# A nanobody against a Bacteroidota alkyl hydroperoxide reductase

The target was an alkyl hydroperoxide reductase from Bacteroidota, and the binder was a 112-residue nanobody. All structures and outcomes here were computed, and none was measured in an assay.

Target sequence: MRTIKILLALAFFISNIDLNAQSLKIGDKAPELAYNSPKEEVLKLSSLKGKYVIIDFWASWCGPCRRENPNLVKTYNKFKKQKFENGSGLEVYSVSLDRKFSSWLKAMTDDKLFWEYHVSDLKGWQSDGASIYGVRSIPQTFVIDGEGIIVAKNLKGEELNAFLNSKIAK

Starting design: EVQLVESGGGLVQAGGSLRLSCVASGIGANLNPMAWYRQPPGNERDWVATIFFRYAIYADSVKGRFTVSRDNAKNTLYLQMNSLEPEDTATYYCWDILNEIWGQGTLVTVSS

Residues are numbered sequentially along each chain, without an antibody numbering scheme.

The starting design sat on the target mainly through CDR2. Binder Pro33 (CDR1), Thr50 and Phe52 (CDR2), and Ile97 (CDR3) gathered around target Phe114, with Phe52 also reaching target Met108. Binder Phe53 lay against target Trp115 and Glu116, and binder Arg54 touched target Lys39 and formed salt bridges with Glu41 and Glu116. Binder Tyr55 rested against target Pro38, Lys39, Met108 and His118 and hydrogen-bonded to the backbone of Glu116. Binder Ile57 met target Thr109.

Each step made one or more replacements in the running best, initially this design.

## Step 1: Phe52Ile + Ile57Phe

Carrying Phe52Ile + Ile57Phe, the binder was predicted to attach less firmly. The pair removed an aromatic ring from beside target Met108 and Phe114 and added one beside target Thr109. The variant could not be placed reliably on the target, and the effects of the two CDR2 replacements could not be separated.

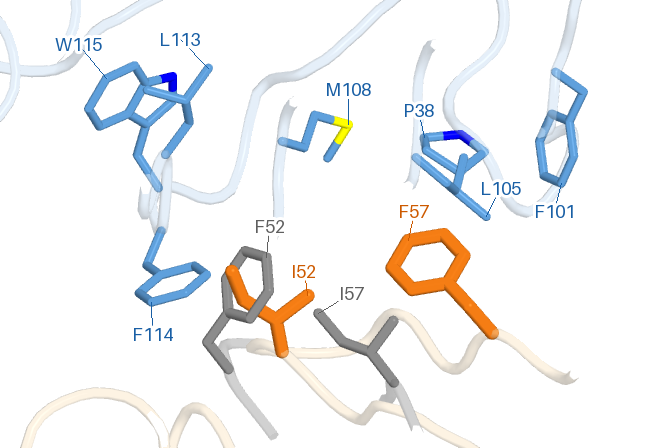
Phe52Ile + Ile57Phe near target Leu105, Met108 and Phe114, with old side chains gray, new ones orange and target residues blue. In every panel, a dashed line is a polar contact in that particular model; the description keeps to bonds found in a majority of the models.

## Step 2: Thr50Ala + Phe52Leu

In a word, the prediction for Thr50Ala + Phe52Leu was "worse". Both original side chains had leaned on target Phe114, and both replacements were smaller. No dependable pose emerged, so thinner packing around that ring was only a possible explanation.

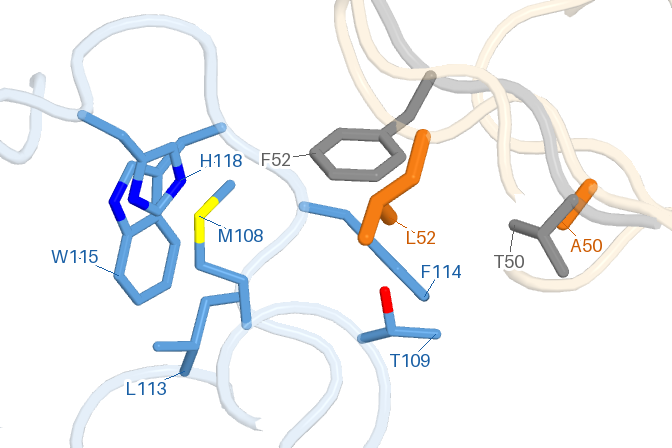
Thr50Ala + Phe52Leu laid onto the earlier design's pose, with target Met108, Thr109 and Phe114.

## Step 3: Phe52Leu

Phe52Leu alone was expected to weaken binding. Its pose was also uncertain, but this step showed that the replacement was unfavorable even with binder Thr50 intact. Leucine kept the hydrophobic character, which suggested that target Met108 and Phe114 suited the broad, flat face of phenylalanine in particular.

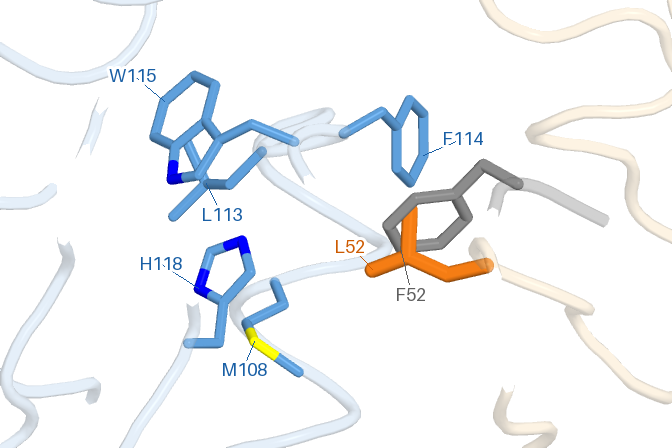
Phe52Leu with target Met108, Leu113, Phe114 and Trp115.

## Step 4: Pro33Ile + Leu98Glu

According to the structural model, Pro33Ile + Leu98Glu left binding about the same. Binder Pro33 had touched target Phe114, while Leu98 in CDR3 had no consistent partner. The variant's position was unresolved, so contacts could not explain the tie, and the pair was not kept.

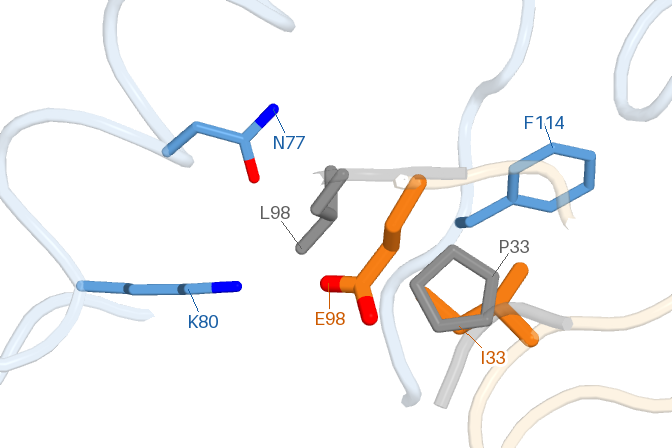
Pro33Ile + Leu98Glu with target Asn77, Lys80 and Phe114.

## Step 5: Arg54Lys

For Arg54Lys, predicted binding moved in no clear direction. Lysine retained the positive charge that binder Arg54 had offered to target Glu41 and Glu116, though the model was too uncertain to show whether the salt bridges survived. The starting design remained the running best.

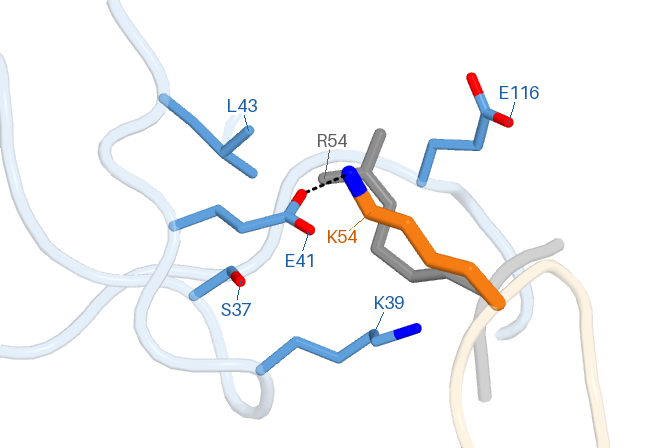
Arg54Lys with target Lys39, Glu41 and Glu116.

## Step 6: Pro33Asn + Phe53Leu

The Pro33Asn + Phe53Leu variant far outperformed the running best in predicted binding, and both replacements were carried forward. Locally, the partners stayed the same: binder Asn33 still met target Phe114, and binder Leu53 still lay against target Trp115 and Glu116.

The new contacts appeared in the binder's framework. Tyr37 gained a hydrogen bond to target Asp110, and Trp47 settled against target Leu105 and Lys106, while binder Arg54 lost its packing against target Lys39. Exchanging a rigid proline and a bulky ring may have let the nanobody seat itself against the target helix, but neither replacement could be credited alone.

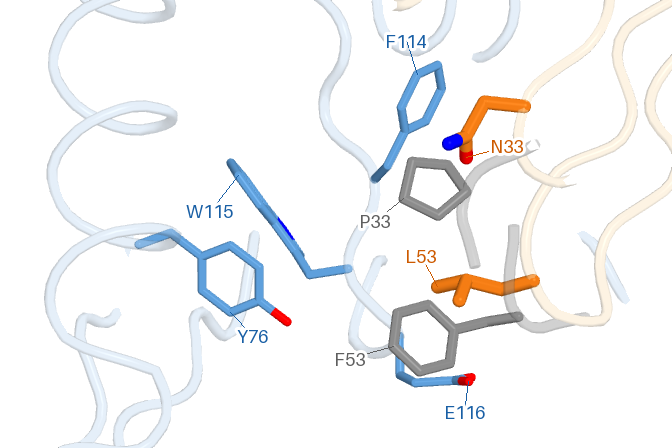
Pro33Asn + Phe53Leu with target Tyr76, Phe114, Trp115 and Glu116.

## Step 7: Ile97Leu

Carrying Ile97Leu, the binder was predicted to attach far less firmly. In the running best, binder Ile97 and Leu98 both lay against target Lys112 and Phe114. Leu97 kept Phe114 and exchanged its packing on Lys112 for a backbone hydrogen bond, but neighboring Leu98 lost hold of those target residues. Moving the side-chain branch by one carbon apparently disturbed the fit of CDR3.

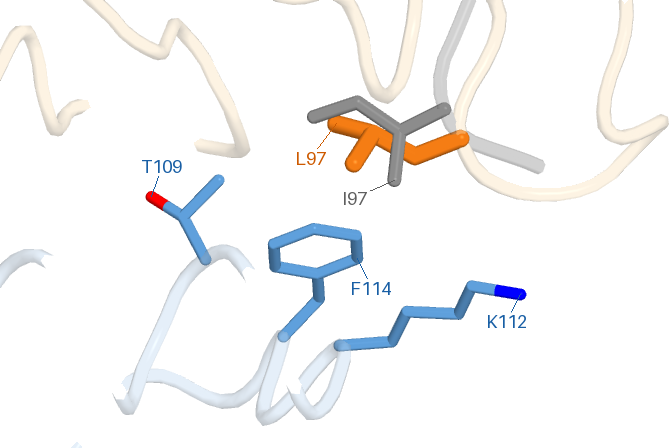
Ile97Leu with target Thr109, Lys112 and Phe114.

## Step 8: Arg54Lys

Tried in the new running best, Arg54Lys was summed up by the prediction as roughly neutral. Binder Arg54 had bridged to target Glu41 and Glu116 and made a backbone hydrogen bond to target Lys39, while sitting near that residue's like charge. Lys54 kept only Glu116, through packing and a salt bridge. Either the other interactions mattered little, or relief from repulsion offset their loss. Arginine stayed.

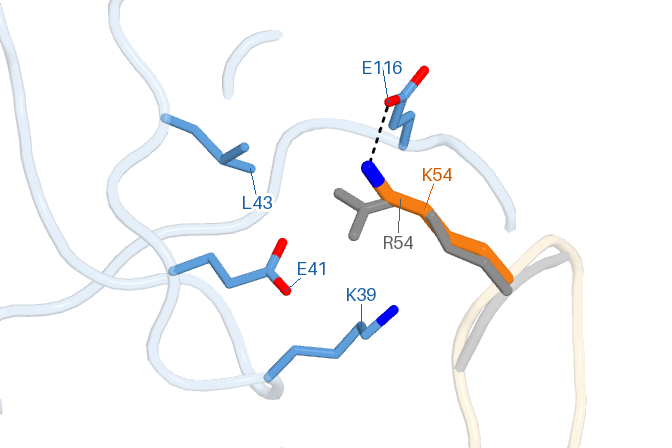
Arg54Lys with target Lys39, Glu41, Leu43 and Glu116.

## Step 9: Tyr55Trp + Glu100Met

Tyr55Trp + Glu100Met was expected to weaken binding sharply. Binder Tyr55 had fitted against target Pro38, Lys39 and Glu116, hydrogen-bonding to the Glu116 backbone, and binder Glu100 in CDR3 had formed a salt bridge with target Lys112. Tryptophan is larger and lacks the hydroxyl, and methionine has no charge. With no trustworthy pose, either could have been responsible.

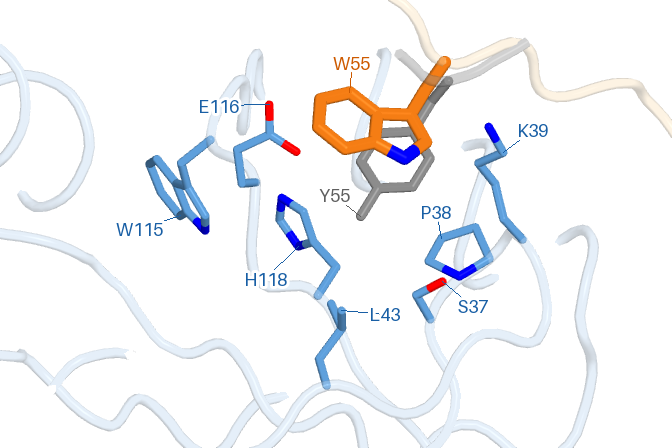
Tyr55Trp in the variant laid onto the earlier design's pose, with target Pro38, Lys39, Glu116 and His118.

## Step 10: Leu53Ala

According to the structural model, Leu53Ala greatly decreased binding. Binder Leu53 had covered target Trp115 and Glu116, whereas alanine only grazed Glu116. A methyl group was probably too short to supply the nonpolar contact with the tryptophan.

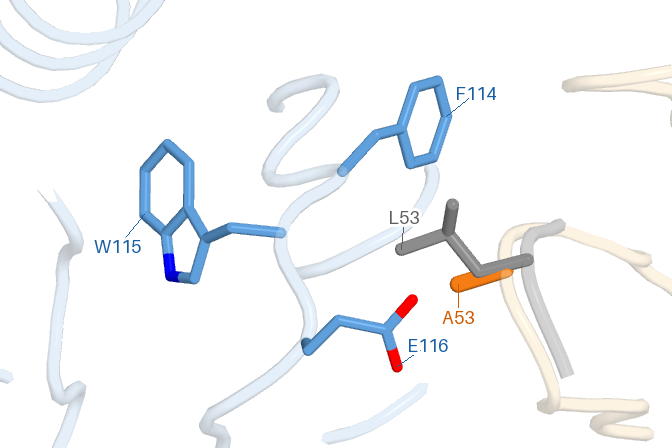
Leu53Ala with target Phe114, Trp115 and Glu116.

## Step 11: Phe52Tyr + Tyr55Asn

For Phe52Tyr + Tyr55Asn, predicted binding went steeply downward. The first replacement added a hydroxyl to the ring beside target Met108 and Phe114. The second removed the ring beside target Pro38 and Lys39, leaving a side chain perhaps too short to reach the Glu116 backbone. The model found no convincing placement, and the cost could not be divided between them.

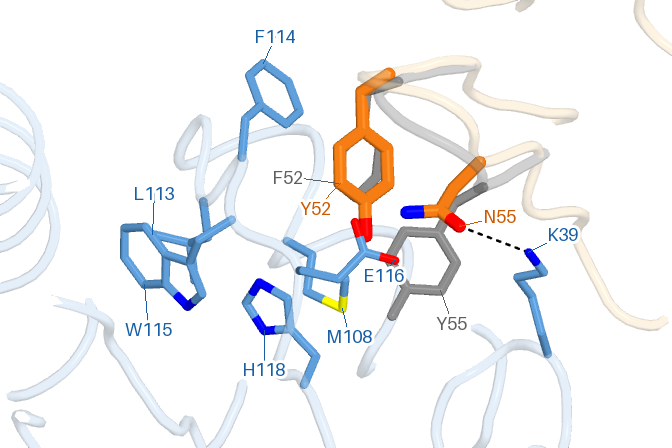
Phe52Tyr + Tyr55Asn with target Lys39, Met108, Phe114 and Glu116.

## Step 12: Leu53Arg

The Leu53Arg variant fell far short of the running best in predicted binding. A positive charge near target Glu116 might have seemed useful, but the variant had no well-defined pose. A long, charged side chain was presumably a poor substitute for compact leucine against target Trp115.

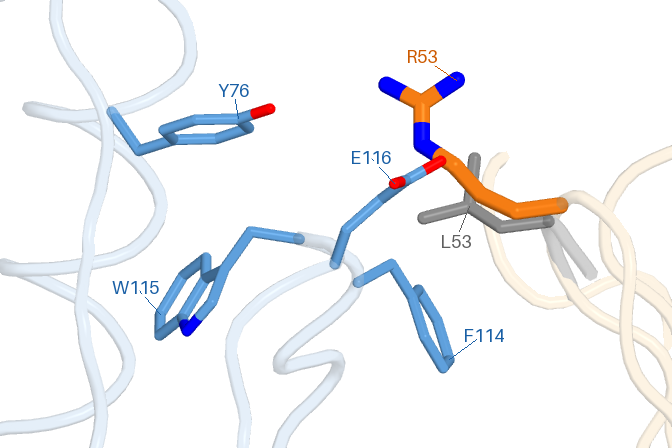
Leu53Arg with target Tyr76, Phe114, Trp115 and Glu116.

## Step 13: Ile57Leu

Carrying Ile57Leu, the binder was predicted to attach more firmly, and the replacement was kept. In the running best, binder Ile57 touched target Leu105. Leucine held that contact and also reached target Pro38. Branching farther from the backbone seemed to let it span this nonpolar patch between helix and loop.

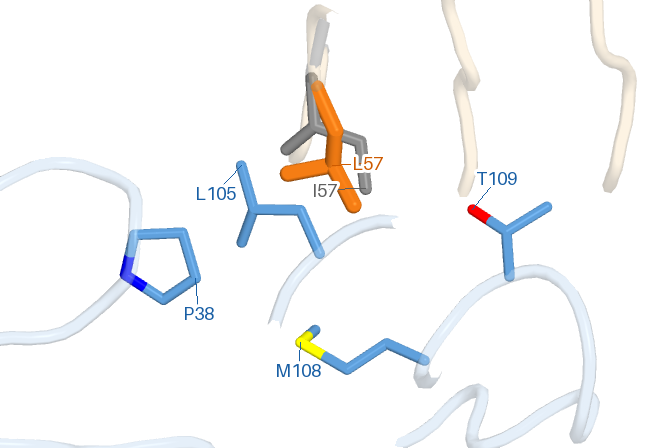
Ile57Leu with target Pro38, Leu105, Met108 and Thr109.

## Step 14: Thr50Ile + Phe52Met

The short verdict on predicted binding for Thr50Ile + Phe52Met was "much worse". Binder Thr50 by now rested on target Thr109 and hydrogen-bonded to it, which an isoleucine side chain cannot do. Methionine replaced the ring against target Met108 and Phe114 with a flexible chain. Either loss could have mattered, and no reliable pose was available to distinguish them.

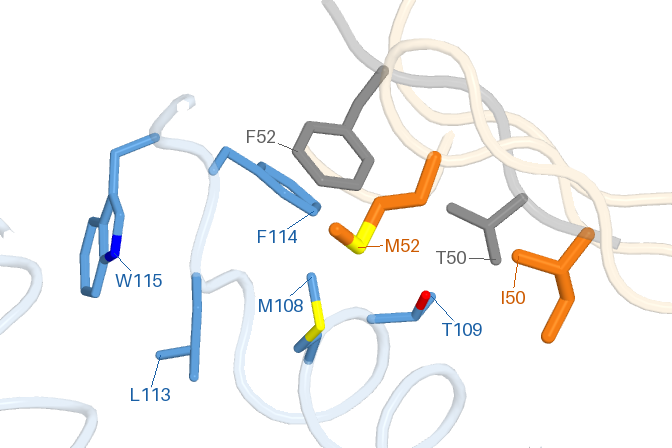
Thr50Ile + Phe52Met with target Met108, Thr109 and Phe114.

## Step 15: Leu57Met + Ile97Trp

Leu57Met + Ile97Trp was expected to weaken binding substantially. The pair changed binder side chains fitted against target Pro38 and Leu105 in CDR2, and against target Lys112 and Phe114 in CDR3. The variant could not be positioned with confidence. Crowding by tryptophan was plausible given the sensitivity of position 97 in step 7, but methionine may also have contributed.

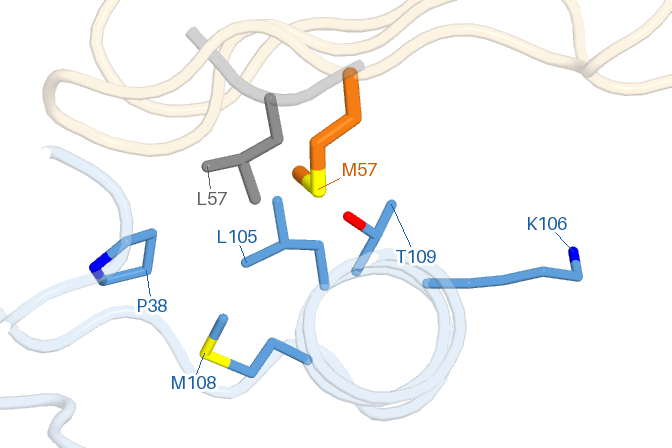
Leu57Met with target Pro38, Leu105, Lys106, Met108 and Thr109.

## Step 16: Tyr58Arg + Glu100Asp

According to the structural model, Tyr58Arg + Glu100Asp increased binding, and both replacements were carried forward. Binder Arg58 in CDR2 only brushed target Leu105, as tyrosine had. The shorter Asp100 lost the salt bridge to target Lys112 and found no regular partner. Elsewhere, binder Asp60 in the framework gained a backbone hydrogen bond to target Ser102. The contacts of the replaced residues did not explain the gain, though they showed that the salt bridge was dispensable here.

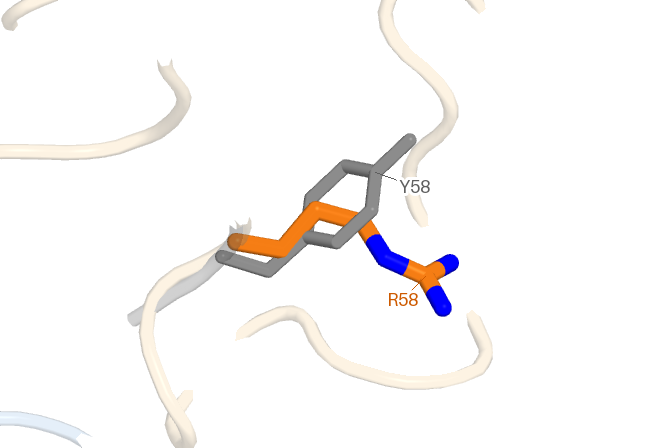
Tyr58Arg, with no target residue close enough to be drawn.

## Step 17: Leu53Tyr

For Leu53Tyr, the direction of predicted binding was sharply downward. Tyrosine kept target Trp115 but traded Glu116 for Phe114, and binder Leu98 lost contact with target Lys112. The larger ring seemed to sit differently and unsettle CDR3. Alongside the alanine and arginine results, this pointed to a medium-sized nonpolar side chain at position 53.

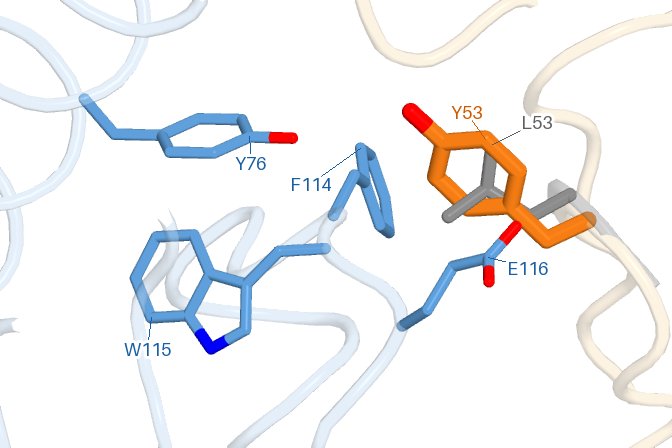
Leu53Tyr with target Tyr76, Phe114, Trp115 and Glu116.

## The final design

The overall best came from step 16 and carried Pro33Asn + Phe53Leu + Ile57Leu + Tyr58Arg + Glu100Asp. Its predicted binding was far better than that of the starting design, and its interface was modelled with confidence.

Final sequence: EVQLVESGGGLVQAGGSLRLSCVASGIGANLNNMAWYRQPPGNERDWVATIFLRYALRADSVKGRFTVSRDNAKNTLYLQMNSLEPEDTATYYCWDILNDIWGQGTLVTVSS

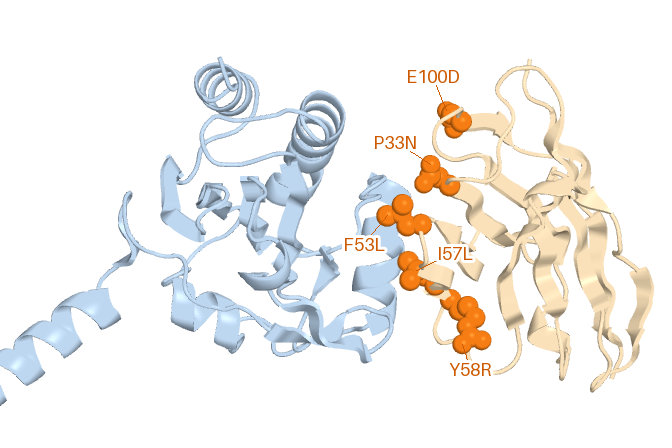
The whole final complex, with the target pale blue, the binder pale orange and side chains that differ from the start as orange spheres.

## What this target wants from a binder

The predictions favored close packing around target Phe114, supplied by binder Asn33, Phe52, Ile97 and Leu98. Position 52 did best as phenylalanine, which also covered target Met108. Every variant that changed it fared worse, although only leucine was tested alone. Position 97 preferred isoleucine even to its isomer.

On either side, the predictions favored leucine: at binder position 53 against target Trp115 and Glu116, and at 57 across target Pro38 and Leu105. Binder Tyr55 provided a ring against target Pro38 and Lys39 and a hydrogen bond to the Glu116 backbone, though it was never changed alone. At binder position 54, arginine and lysine served about equally as positive partners for target Glu116.

Along the target helix, the favored design paired binder Thr50 with Thr109, Tyr37 with Asp110 and Asp60 with Ser102 through hydrogen bonds, and laid binder Trp47 against Leu105 and Lys106. A salt bridge from binder position 100 was optional.

The predictions argued against giving up the phenylalanine at 52, against tiny, positively charged or bulky side chains at 53, and against changes that pulled binder Leu98 off the target. Shape appeared to matter as much as hydrophobicity, since the same isoleucine-to-leucine replacement helped predicted binding at 57 and greatly hurt it at 97.